# A Helical Minibinder for a Cyanobacterial Thermonuclease Family Protein

A tryptophan, its broad indole ring capable of both nonpolar packing and hydrogen bonding, lay in a helix near the C-terminus of the target, a thermonuclease family protein from Synechococcaceae cyanobacterium SM2_3_2.

Target sequence: MKYNLIPLLFIPFLQTSRIHISDGDTIRLDNQRIRLACIDAPESDQPFGSQSTQRLSQIVGNGSNLQVRTVDRDRYGRTIAKLYVGDLYVQEQLVRDGLAWVYTQCLNRCPTTAGSLLRAQEEAQVYRRGVWSSDESIAPWQWRQR

The 72-residue starting minibinder: SLEQRKRDIRESIKDNQSLRSALIRAYKRAVEALKSGKPSEFDRNEFKNIKKDLPKSREKLIKQMKELKKLQ

Each mutant was made from the current lead, the best design up to that point, and compared with it. All structures were predicted, and effects on binding were computed from them rather than measured.

## 1. E41L + F42A + E46K

E41L + F42A + E46K, all in the binder's second helix, gave a predicted loss. The substitutions removed an aromatic ring and replaced two acids with a leucine and a lysine. Neither the starting design nor the mutant could be placed reliably on the target, so no contact explained the result.

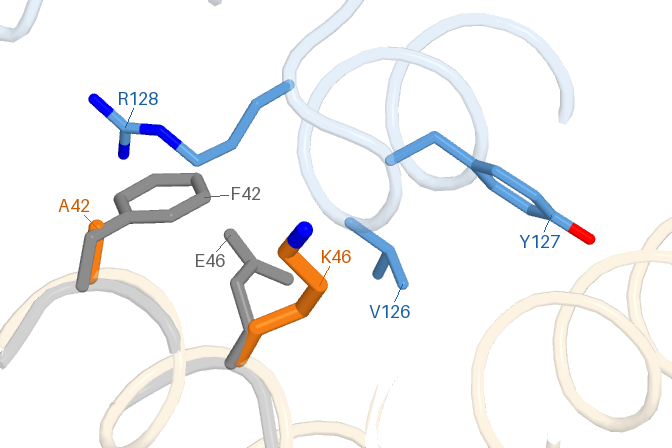
F42A + E46K near target Val126, Tyr127 and Arg128, with the old binder laid onto the new pose; old side chains are gray, new ones orange and target residues blue. Dashes in these pictures mark polar contacts in a single prediction; the text counts only contacts that most of the models share.

## 2. I24F + F42Q

With I24F + F42Q, predicted binding was weaker. The binder's first helix acquired an aromatic ring, while the second exchanged one for a polar amide. The binding mode was uncertain both before and after.

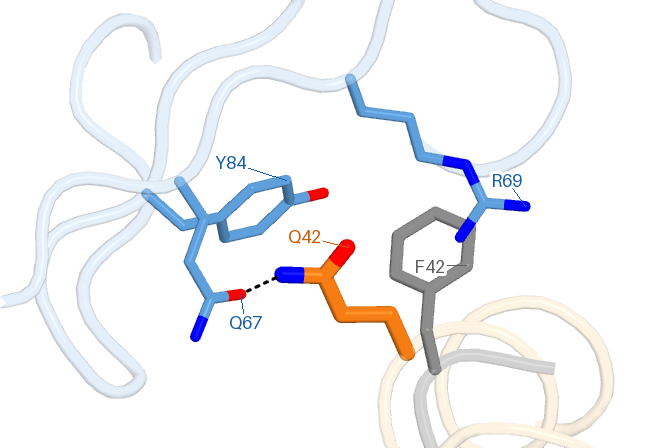
F42Q with target Gln67, Arg69 and Tyr84, the old binder superimposed on the new pose.

## 3. L19N + E41I

Computed binding went down with L19N + E41I. A nonpolar side chain in the first helix became polar, and an acid in the second became a branched hydrocarbon. There was no dependable geometry in which to interpret either change.

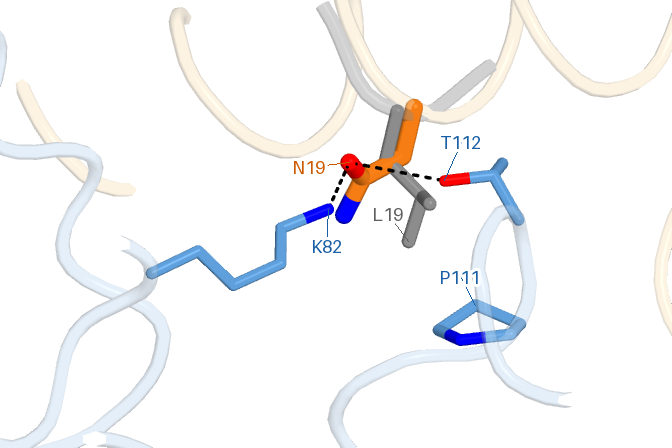
L19N with target Lys82, Pro111 and Thr112, the old binder overlaid on the new pose.

## 4. L19M + E41S

L19M + E41S was expected to reduce affinity. Methionine kept binder position 19 nonpolar but made it more flexible, and serine shortened and neutralized position 41. The complex remained too uncertain to suggest a cause.

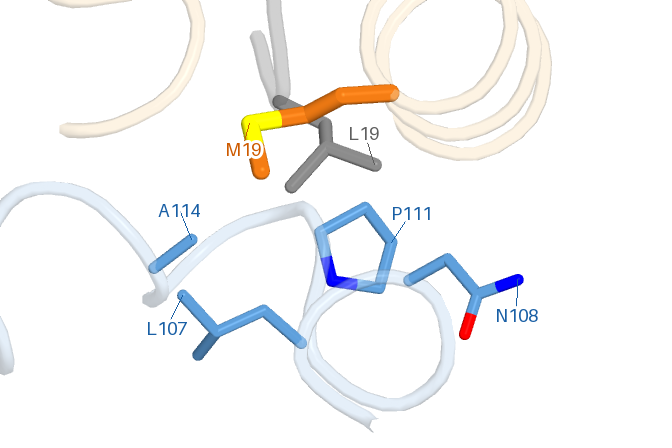
L19M with target Leu107, Asn108, Pro111 and Ala114.

## 5. D15H + R25E

The pair D15H + R25E brought a predicted loss. Both substitutions altered charge on the first helix, one replacing an acid with an imidazole and the other turning positive to negative. No target partner could be assigned to either with confidence.

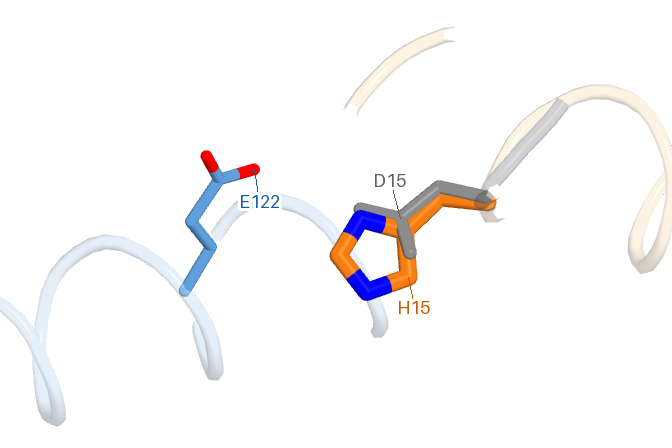
D15H with target Glu122, the old binder laid onto the new pose.

## 6. R25G

On its own, R25G weakened predicted binding. Glycine removed a positive charge from the first helix, and it also tends to destabilize helices. Either effect might have mattered, but neither design had a pose reliable enough to tell.

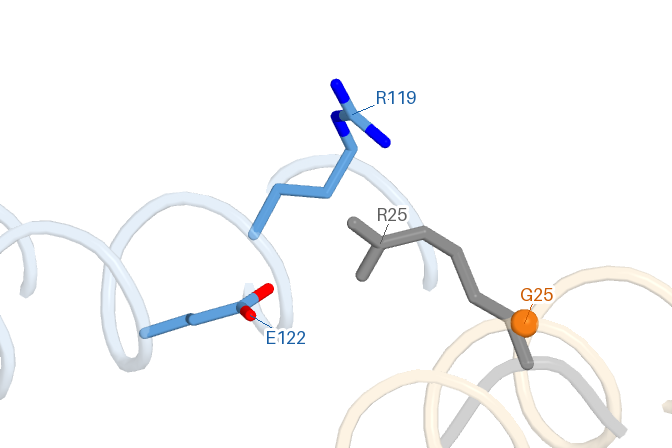
R25G with target Arg119 and Glu122.

## 7. S18E + R29S

S18E + R29S lowered computed binding. Adding an acid and removing an arginine made the first helix more negative, although the unresolved binding mode left any link to the outcome open.

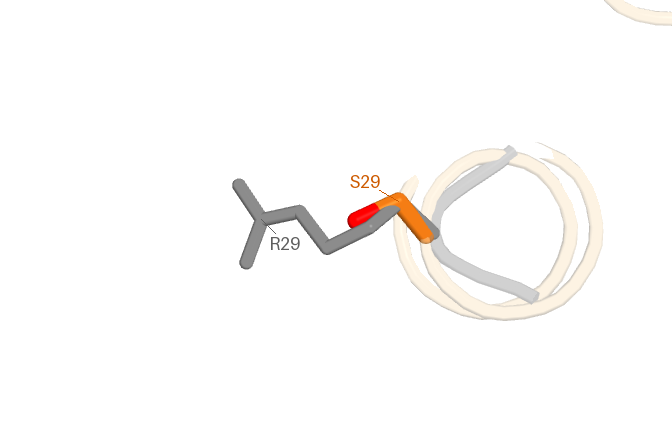
R29S, with the old binder overlaid on the new pose and no target residue close enough to draw.

## 8. L19W + N45E

For L19W + N45E, the result was a predicted loss. A bulky indole replaced leucine in the first helix, and an acid replaced an amide in the second. No trustworthy contacts were available for comparison.

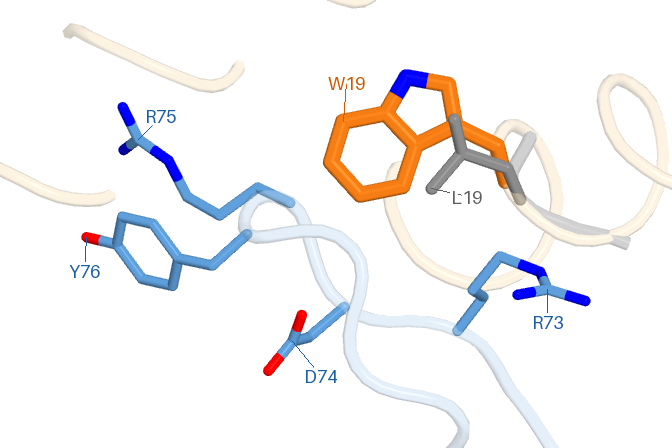
L19W with target Arg73, Asp74, Arg75 and Tyr76, the old binder superimposed on the new pose.

## 9. L19K + L23A + E46D

L19K + L23A + E46D was expected to reduce affinity. The first helix lost two leucines, and an acid in the second was shortened. Placement on the target was still doubtful, and the starting design remained the current lead.

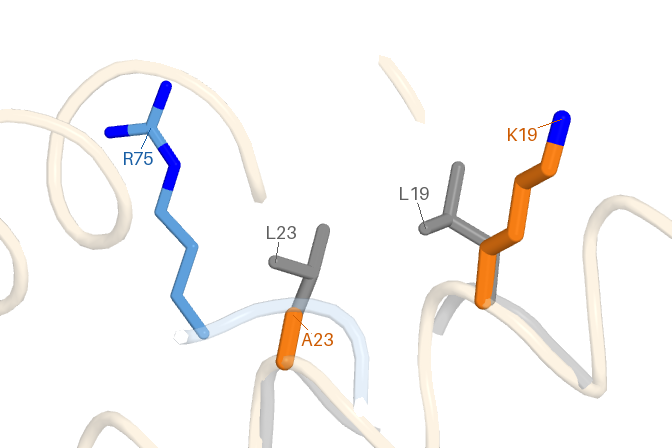
L19K + L23A with target Arg75, the old binder laid onto the new pose.

## 10. F42Q + E46Y + I50L

F42Q + E46Y + I50L, all in the second helix, gave a predicted gain, and the binder now adopted a credible pose. Its Gln42 hydrogen-bonded to target Trp101 and the backbone of Ser137, while resting against Trp132 and Ser137. Binder Tyr46 grazed target Thr104, Leu118 and Gln121, and binder Leu50 just reached Thr104.

Glutamine can lie against an aromatic ring while its amide makes hydrogen bonds, which plausibly suited this patch. F42Q had also been part of the unsuccessful mutant 2, however, and no single substitution could take the credit. All three were carried forward.

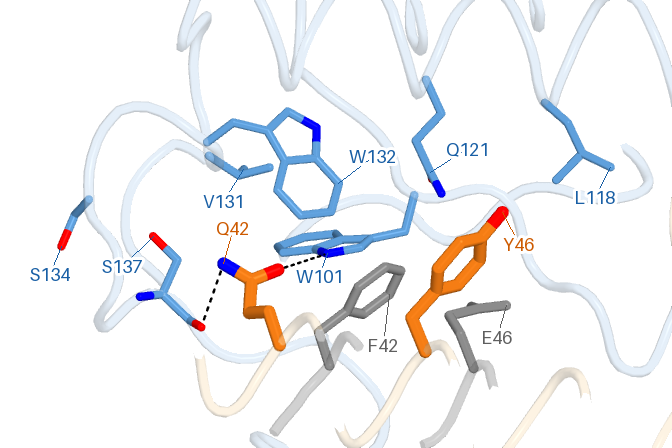
F42Q + E46Y with target Trp101, Leu118, Gln121, Val131, Trp132, Ser134 and Ser137.

## 11. F47Y

Computed binding went up with F47Y, which added a hydroxyl to a ring in the second helix. Neither phenylalanine nor tyrosine made a persistent contact with the target, so the interface did not explain the gain. An indirect effect on the binder's own structure was possible. Tyr47 joined the current lead.

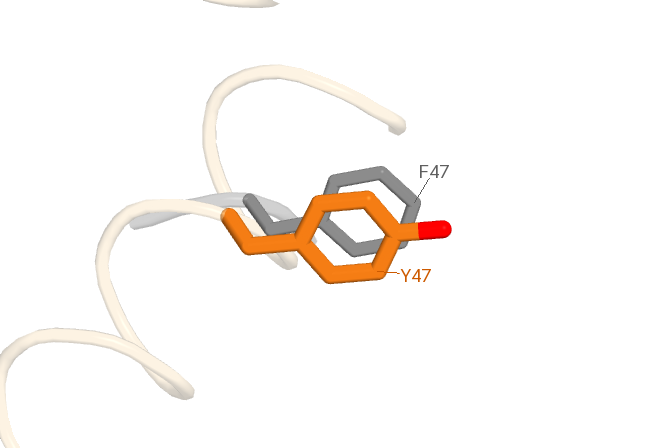
F47Y, with no target residue near enough to draw.

## 12. S18I + D43I

Predicted binding was stronger with S18I + D43I. In the first helix, Ser18 had only brushed target Pro111, whereas Ile18 packed against target Thr112. Position 43, in the second helix, had no lasting target contact in either form.

Elsewhere, binder Tyr46 settled onto target Leu118, and binder Arg29 came against target Arg119 despite their like charges. The salt bridge from binder Arg25 to target Glu122 disappeared, as did the packing of binder Gln42 and Asp53 against target Ser137 and Thr104, respectively. Isoleucine's larger nonpolar surface may have suited the Thr112 loop, but its effect was not isolated. Both substitutions were kept.

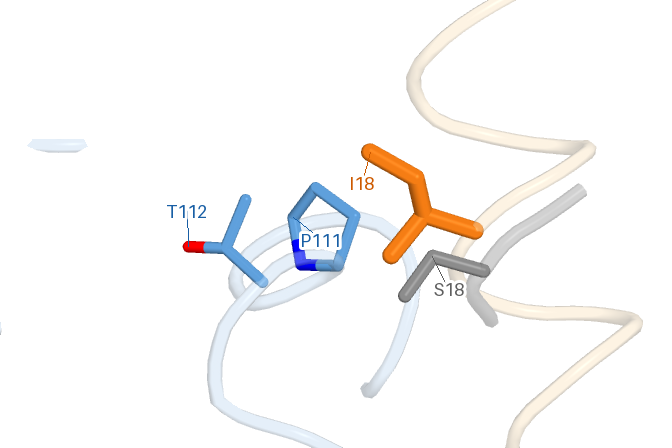
S18I with target Pro111 and Thr112.

## 13. L19Y + R29H + Y46M

L19Y + R29H + Y46M produced a large predicted loss, and the mutant had no reliable pose. In the current lead, Leu19 nestled against target Leu107, Asn108 and Pro111. Binder Arg29 lay against target Arg119 and formed a salt bridge with Glu122, while binder Tyr46 covered target Leu118 and Glu122 and hydrogen-bonded to the latter.

Tyrosine may have been too bulky at position 19. Histidine is shorter than arginine and mostly neutral, and methionine lacks both ring and hydroxyl. Any of these differences could have contributed.

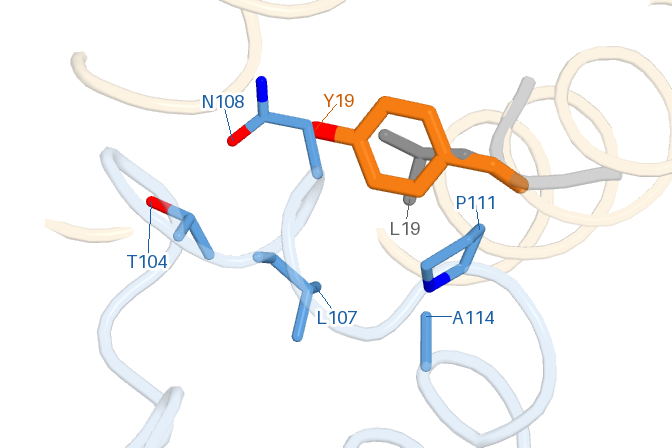
L19Y with target Thr104, Leu107, Asn108, Pro111 and Ala114.

## 14. D15E + R25A + Y46E

Computed binding fell sharply with D15E + R25A + Y46E. Binder Glu15 retained the aspartate's contact with target Pro111, and position 25 had no steady partner before or after. Binder Glu46, however, only skimmed target Leu118 and Gln121, giving up the tyrosine's packing and hydrogen bond. Binder Arg29 also lost contact with target Arg119.

A carboxylate seemed a poor match for a surface presenting a leucine and another acid, making Y46E the likeliest cause.

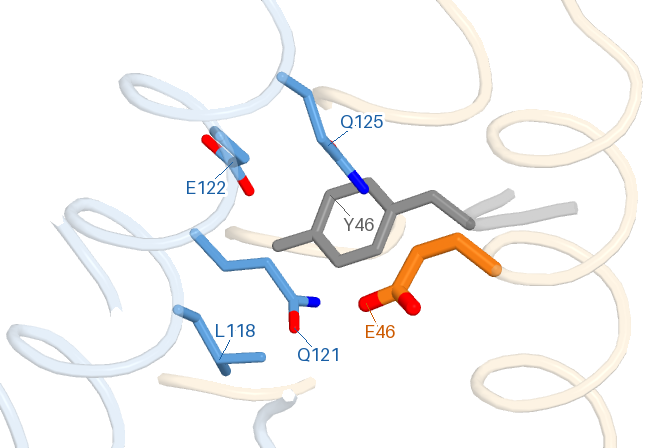
Y46E with target Leu118, Gln121, Glu122 and Gln125.

## 15. R5Q + Y46E

R5Q + Y46E was expected to reduce affinity greatly, and the binding mode became uncertain. Arg5, in the first helix, had made no stable target contact, whereas Tyr46 had engaged target Leu118 and Glu122. A second large loss involving Y46E strengthened the case for tyrosine, although an effect of R5Q could not be excluded.

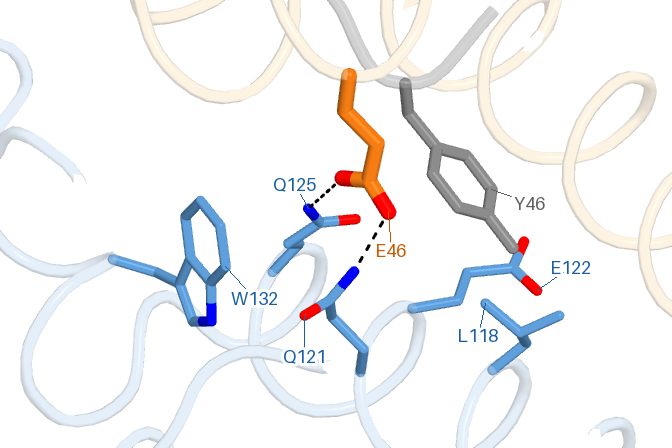
Y46E with target Leu118, Gln121, Glu122, Gln125 and Trp132.

## 16. D15E + R25L

D15E + R25L left predicted binding essentially unchanged. Either acid at binder position 15 rested on target Pro111, and neither arginine nor leucine at position 25 held a target contact. The charge of Arg25 therefore appeared dispensable in this background. Neither substitution was adopted.

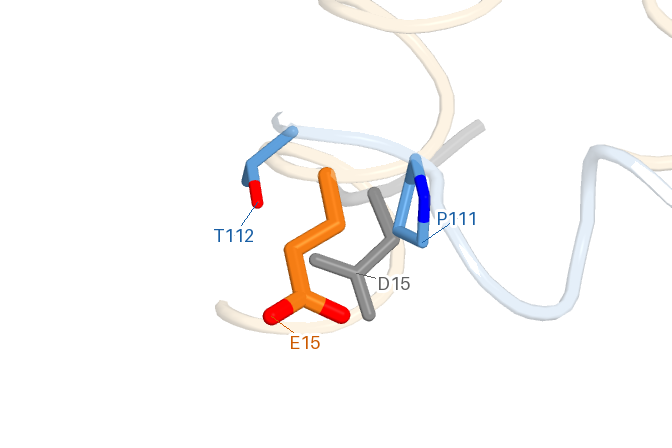
D15E with target Pro111 and Thr112.

## 17. D15E

With D15E alone, computed binding stayed about level. The longer acid preserved the contact with target Pro111, while binder Arg29 ceased packing against target Arg119 at no evident cost. This made D15E an unlikely source of the loss in mutant 14. The current lead retained Asp15.

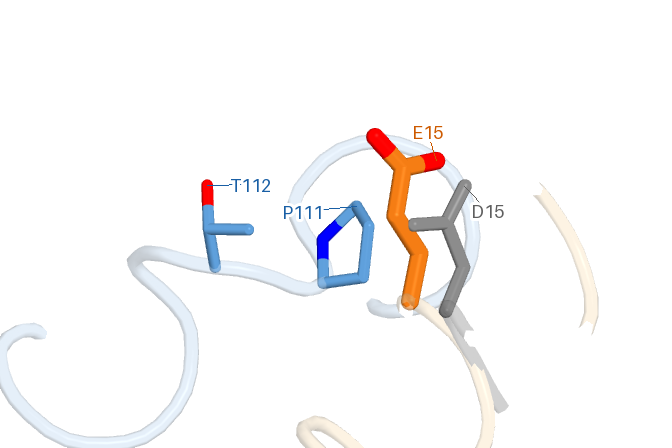
D15E shown beside target Pro111 and Thr112.

## 18. N16T + D53A

N16T + D53A was expected to enhance affinity. Position 16, in the first helix, made no consistent target contact before or after. In the second helix, Asp53 had hydrogen-bonded to target Thr104, whereas Ala53 made only glancing contact with Thr104 and Gln105. Binder Asn49 now packed against Thr104, and binder Arg29 lost its packing with target Arg119.

Alanine, being small and favorable to helices, may have let this segment settle against the target loop without the cost of desolvating an acid. Its contribution could not be separated from that of N16T, and both were kept.

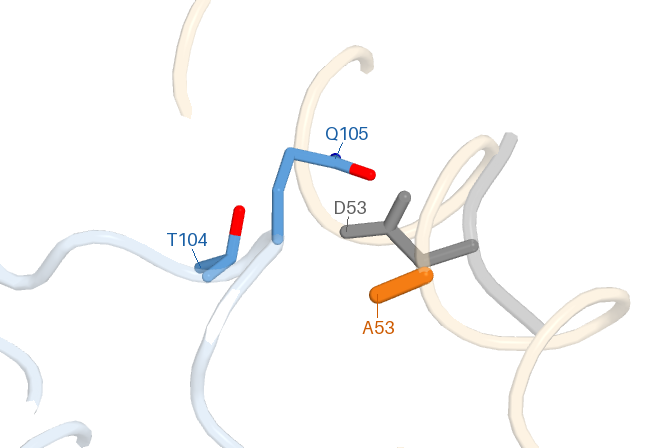
D53A with target Thr104 and Gln105.

## The resulting design

Mutant 18 was the best design overall, with a confidently modelled interface and far stronger predicted binding than the start. It carried N16T + S18I + F42Q + D43I + E46Y + F47Y + I50L + D53A.

Final sequence: SLEQRKRDIRESIKDTQILRSALIRAYKRAVEALKSGKPSEQIRNYYKNLKKALPKSREKLIKQMKELKKLQ

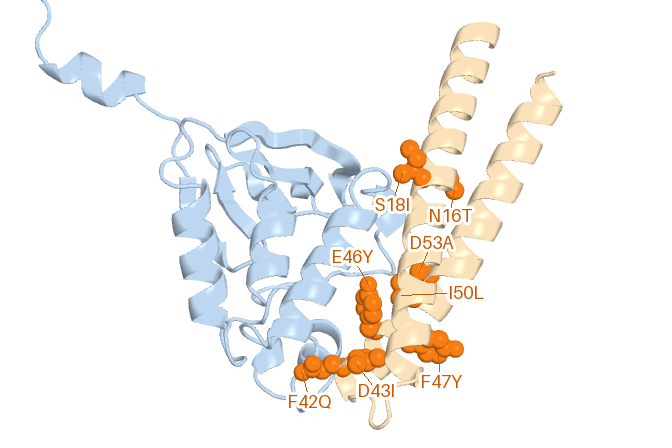
The whole final complex, with the target pale blue, the binder pale orange and side chains that differ from the start as orange spheres.

## What the predictions favored

The predictions favored nonpolar cover for target Leu118, together with polar partners for Glu122 on the same helix. Binder Tyr46 supplied both, through its ring and hydroxyl. Binder Ala26 and Leu50 added packing against Leu118, Ala22 offered a small side chain to target Ala114, and the long, positive Arg29 formed a salt bridge with Glu122.

Around the neighboring target loop, the favored design used aliphatic side chains: Leu19 against target Leu107, Asn108 and Pro111, and Ile18 against Thr112. Either acid served at binder position 15. Polar side chains made the remaining contacts, with binder Gln42 lying against target Trp132 and hydrogen-bonding to the Ser134 backbone, binder Asn49 meeting target Thr104, and binder Lys56 hydrogen-bonding to target Gln105. Tyrosine was preferred to phenylalanine at binder position 47 despite lacking a steady target contact.

The clearest thing to avoid was an acid at binder position 46. Every mutant that replaced Leu19, Arg29 or Tyr46 had weaker predicted binding, although each also carried other substitutions, so the case for preserving these residues remained an inference.